Designing a nanobody against a bacterial DUF4440 protein

The starting design is a 124-residue nanobody that meets its target, a bacterial DUF4440 domain-containing protein, mainly through the CDR2 and CDR3 loops. All structures and binding outcomes here are computed predictions, not measurements.

Target sequence, possibly one domain of the protein: MDFKTVIELEKKLLDPSVRKDSTAVDQLLDDSFIEFGTSGRTYDKKIIVERLSEEAPAVVEAYDFSAVQLAPDVIQLRFKTRRRTEDGSLTASLRSSIWKKSGQNWKMIFHQGTKTIP

Starting nanobody: QVQLQESGGGLVQTGGSLRLSCKASGRTSGIDTMAWSRQAPGKQREFVASIDVDFGLEYYSGSVKGRFTVSRDNAKETVYLQMNDLKPEDSAVYYCAAREDLGFLLFSGRYNYWGRGTQVTVSS

Numbering is sequential along each chain, not an antibody scheme. CDR3 lays a hydrophobic stretch, Phe104 to Phe107, against the target's helices and strands, while CDR2 offers Asp52 and Asp54 to target Lys115. Each mutant is built from and compared with the incumbent, the best design so far.

1. What does Phe107Met do in CDR3? Predicted affinity increases, and this mutant becomes the incumbent. The ring lay against target Leu14, Arg19, Ala58, Val60 and Arg83. Methionine keeps Val60 and Arg83, and its backbone bonds to target Ala58 instead of Glu55. Its flexibility may let the loop settle differently.

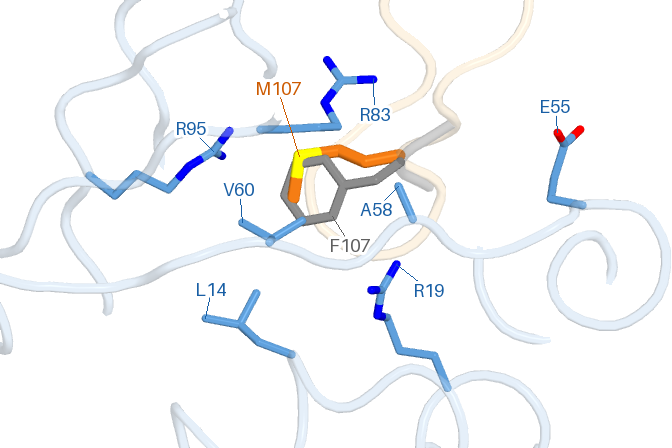
Phe107Met near target Ala58, Val60 and Arg83, with the old side chain gray, the new one orange and target residues blue. The close-ups each come from a single predicted structure, whose polar contacts are dashed; a bond that most other predictions lack is treated as absent in the text.

2. How does Ser29Trp fare in CDR1? Predicted affinity is about the same, so the incumbent stays. Serine grazed target Ser39, whereas tryptophan rests against target Arg41, a contact that apparently adds little.

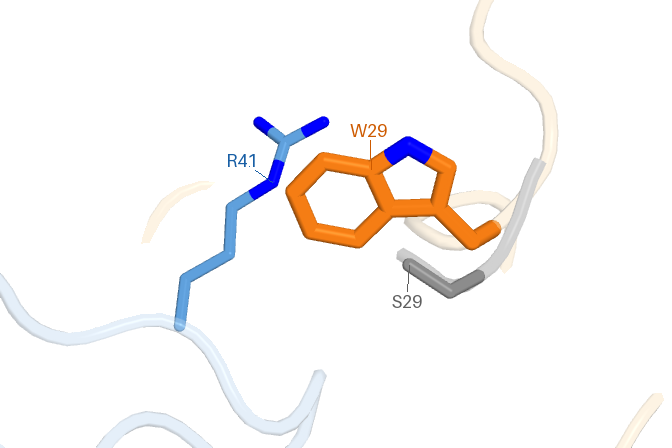
Ser29Trp beside target Arg41.

3. What follows from Gly103Ile + Tyr111Val in CDR3? Predicted affinity decreases sharply, and no reliable pose emerges. Gly103 sat lightly against target Glu35 and Tyr43, where isoleucine may not fit. Valine lacks the hydroxyl with which Tyr111 bonded to target Asp87. Either change could be responsible.

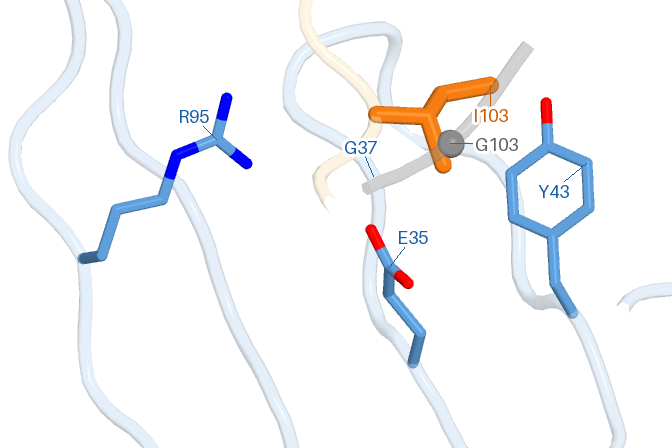
Gly103Ile near target Glu35, Gly37 and Tyr43.

4. What about Asp101Pro + Gly109Asp, also in CDR3? The pair increases predicted affinity and is carried forward. Position 101 trades hydrogen bonds with target Thr38 and Tyr43 for a backbone bond to Ser39. Position 109 gives up a backbone bond to target Glu86 but forms a salt bridge with Arg83 and touches Thr85. Charge pairing and a stiffer loop may both help, though their effects cannot be separated.

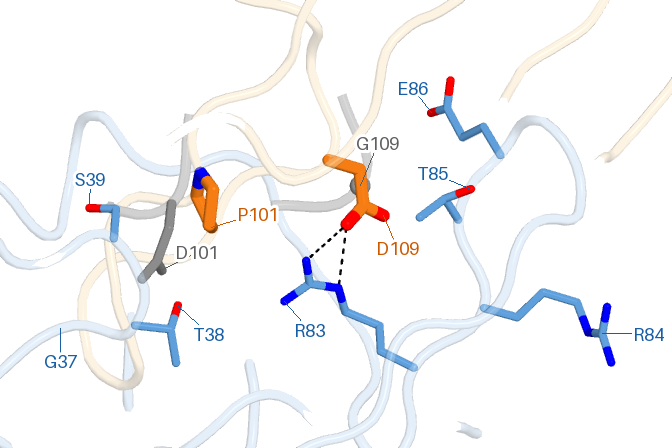
Asp101Pro + Gly109Asp with target Thr38, Ser39, Arg83 and Thr85.

5. How does Arg27Trp + Asp32Gln + Met107Arg compare? Predicted affinity decreases. In CDR1, Trp27 loses arginine's bond to the target's Ser39 backbone, and Gln32 bonds to target Thr38 instead of Lys115. Arg107 brings positive charge close to target Arg19 and Arg83, so repulsion is one plausible cost.

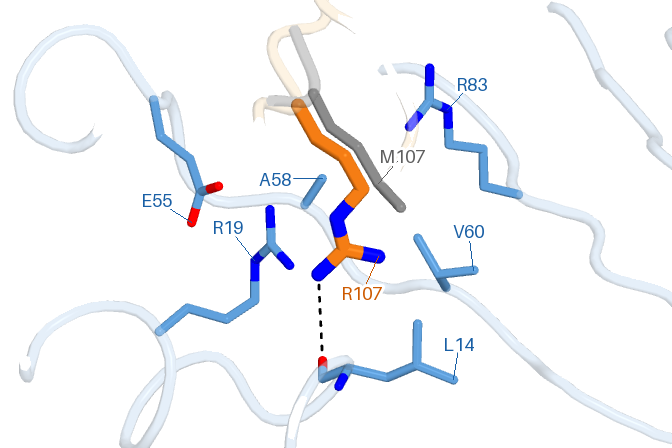
Met107Arg near target Arg19, Val60 and Arg83.

6. What happens with Asp32Trp in CDR1? A large increase in predicted affinity makes this the incumbent. Tryptophan keeps the contacts with target Lys115 and also covers Thr38. The backbones of binder Pro101 and Leu102 gain bonds to that threonine, suggesting that the broad ring helps seat CDR3.

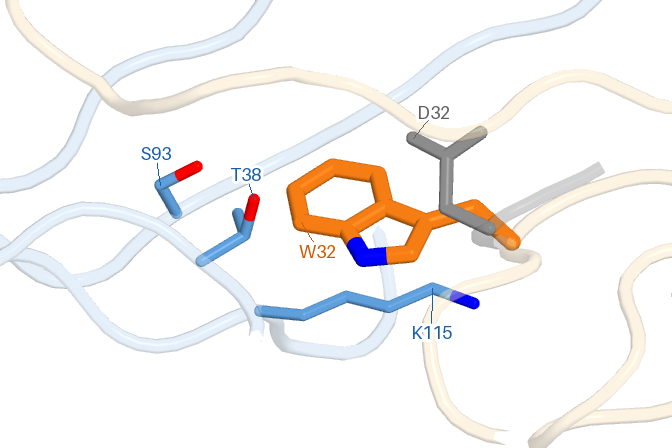
Asp32Trp with target Thr38, Ser93 and Lys115.

7. Where does Gly103Ser + Met107Leu + Asp109Pro lead? Predicted affinity decreases steeply. Leu107 still reaches target Val60, but Pro109 forfeits the salt bridge to target Arg83. Ser103 presses against target Glu35 and Tyr43, while its neighbor Leu102 loses its bonds to target Thr38. Lost charge pairing and crowding are both candidate causes.

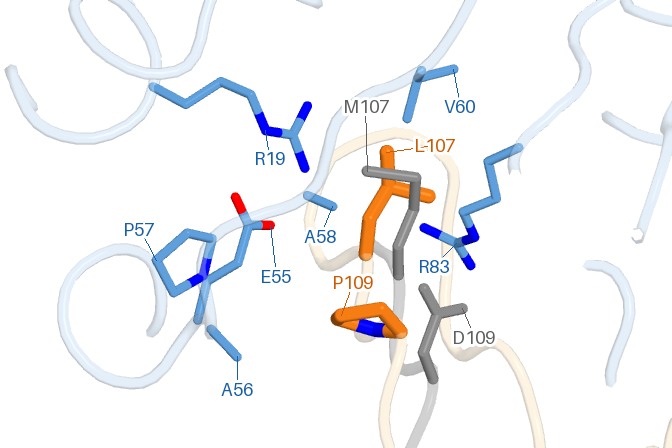
Met107Leu + Asp109Pro near target Arg19, Val60 and Arg83.

8. What is the effect of Leu102Gln in CDR3? It greatly decreases predicted affinity. The backbone still bonds to target Tyr43, but binder residues 101, 102 and 104 all lose contacts with target Thr38. Leucine may support the loop's shape in a way polar glutamine cannot.

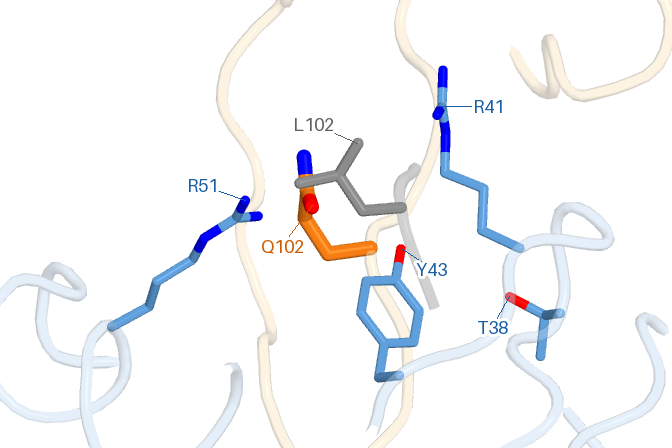
Leu102Gln with target Thr38, Arg41 and Tyr43.

9. How does the design respond to Asp52Lys in CDR2? Predicted affinity decreases. Lysine finds hydrogen bonds to target Ser89 and the Leu90 backbone, but these apparently do not repay the lost salt bridge to target Lys115.

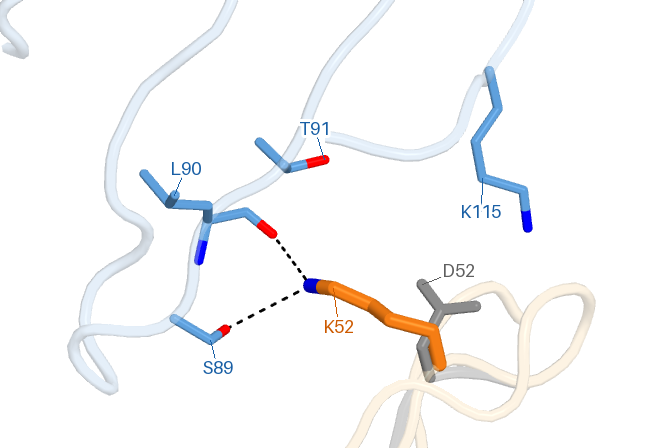
Asp52Lys near target Ser89, Leu90 and Lys115.

10. What comes of Ser108Met in CDR3? Predicted affinity holds roughly steady, and serine is retained. Where serine only brushed target Arg83, methionine lies against target Glu54 and Glu55. Neighboring binder residues lose contact with target Val60 and Thr85, perhaps offsetting the gain.

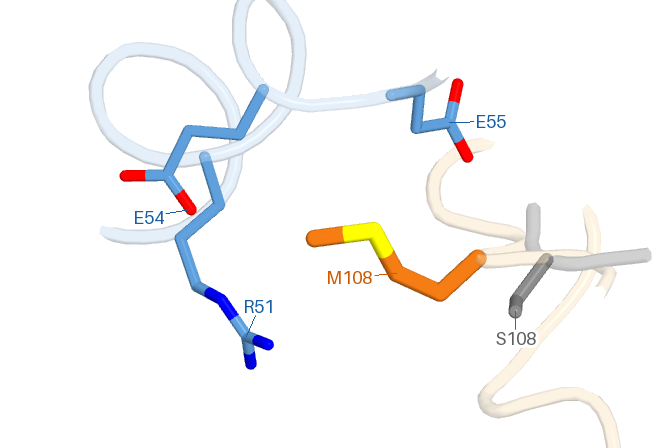
Ser108Met beside target Arg51, Glu54 and Glu55.

11. What does Leu102Ser do? The result is a large decrease in predicted affinity. Position 102 loses its backbone bonds to target Thr38 and Tyr43, and binder Pro101 and Phe104 lose contacts with that threonine too. Two polar replacements of different sizes now suggest that leucine's hydrophobic bulk positions this stretch.

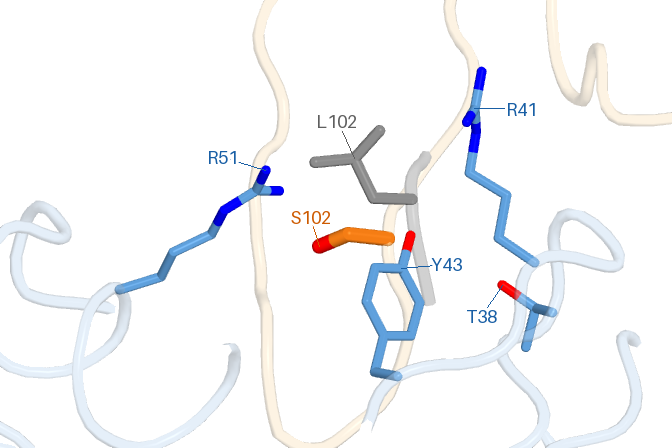
Leu102Ser with target Thr38, Arg41 and Tyr43.

12. How does Gly103Leu + Asp109Asn + Tyr111Asn turn out? Predicted affinity decreases greatly, and the nanobody cannot be placed with confidence. The changes add bulk near target Glu35 and Tyr43, neutralize the partner of target Arg83 and remove the tyrosine that reached target Asp87. Any of these could matter.

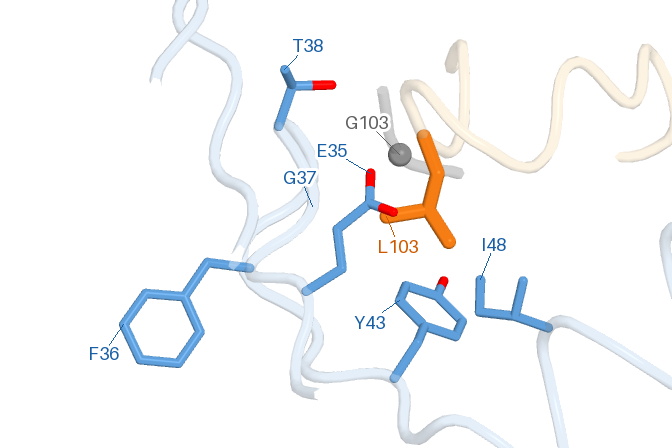
Gly103Leu near target Glu35, Gly37, Thr38 and Tyr43.

13. What about Trp32Asp + Glu58Thr + Met107Phe? Predicted affinity increases, and all three enter the incumbent. Two restore starting residues: Asp32 now forms a salt bridge with target Lys115 in place of tryptophan's packing, and Phe107 touches target Ala58 as well as Val60 and Arg83. Position 58 in CDR2 makes no lasting contact before or after. No change can be credited alone, but the best residue at a site may depend on the rest of the design.

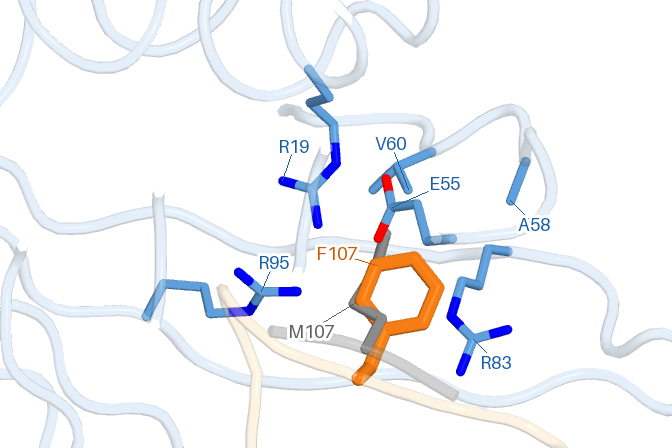
Met107Phe with target Ala58, Val60 and Arg83.

14. What follows from Asp32Phe + Phe104Lys? Predicted affinity decreases sharply, leaving no dependable pose. Phe32 cannot form the salt bridge to target Lys115. Phe104 nestled among target Thr38, Ser93, Arg95 and Gly113 to Lys115, where lysine would probably lose the ring's packing and meet like charges.

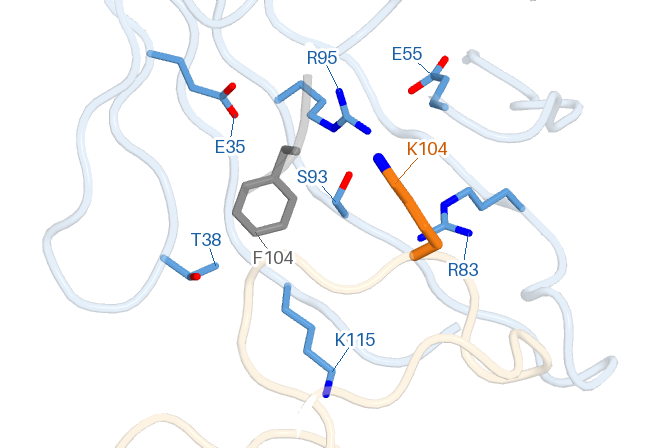
Phe104Lys laid onto the earlier design's pose, near target Ser93, Arg95 and Lys115.

15. How does Asp32Asn + Gly103Asp + Leu105Ile fare? There is a large decrease in predicted affinity. Asn32 hydrogen-bonds to target Lys115 without pairing charges. Asp103 gains hydrogen bonds but sits near the target's negative Glu35, and binder Leu102 loses its backbone pairing with target Thr38. Ile105 exchanges target Leu13, Phe33 and His111 for Tyr43 and Leu52. Repulsion or disturbed packing may outweigh the new bonds.

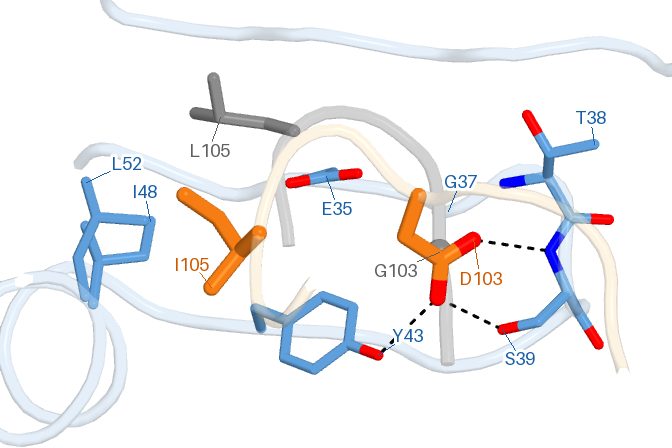
Gly103Asp + Leu105Ile with target Glu35, Thr38, Tyr43 and Ile48.

16. What happens with Asp54Phe + Phe55Tyr + Tyr59Trp in CDR2? Together they greatly decrease predicted affinity. Tyr55 still lies against target Thr116 and Ile117, and Trp59 against target Ser89. However, Phe54 finds no stable partner to replace aspartate's salt bridge, and binder residues 55 and 104 stop packing against target Lys115. A looser grip on that lysine is a plausible cause.

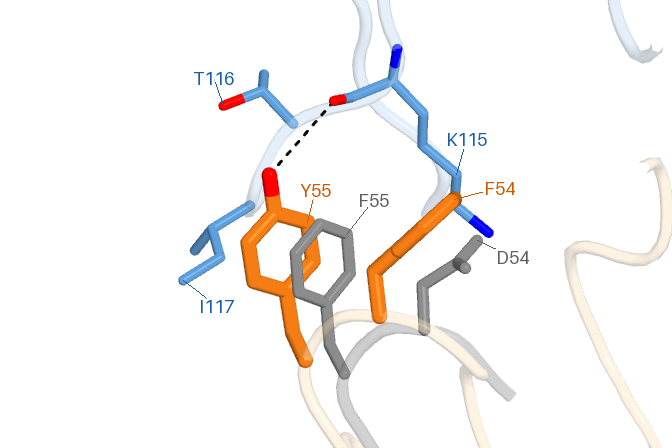
Asp54Phe + Phe55Tyr beside target Lys115, Thr116 and Ile117.

The best design is mutant 13, with predicted affinity far above the start and a confidently modelled interface. Its net changes are Glu58Thr + Asp101Pro + Gly109Asp.

Final nanobody: QVQLQESGGGLVQTGGSLRLSCKASGRTSGIDTMAWSRQAPGKQREFVASIDVDFGLTYYSGSVKGRFTVSRDNAKETVYLQMNDLKPEDSAVYYCAAREPLGFLLFSDRYNYWGRGTQVTVSS

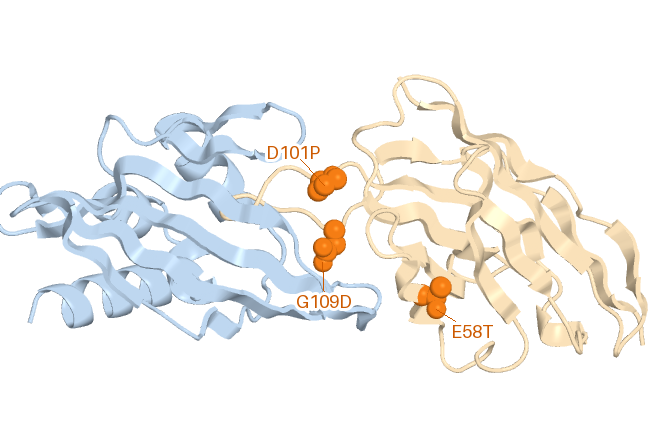
The final complex, with the target pale blue, the binder pale orange and side chains that differ from the start as orange spheres.

Against this target, the predictions favor a hydrophobic CDR3 flanked by acidic residues. Binder Pro101 and Leu102 hold the backbone against target Thr38, Phe104 lays a ring on the strands, and Leu105 and Leu106 cover target Ile48. Position 107 suits phenylalanine or methionine beside target Val60. Around this core, binder Asp32, Asp52 and Asp54 pair with target Lys115, Glu100 with target Arg41, and Asp109 with target Arg83, while Tyr111 bonds to target Asp87. Tryptophan also serves at position 32.

The predictions disfavor polar replacements for binder Leu102 and a positive charge at 52. Mutants with several changes also argue, less firmly, against replacing Gly103, placing positive charges at 104 or 107, and removing the acids at 54 or 109.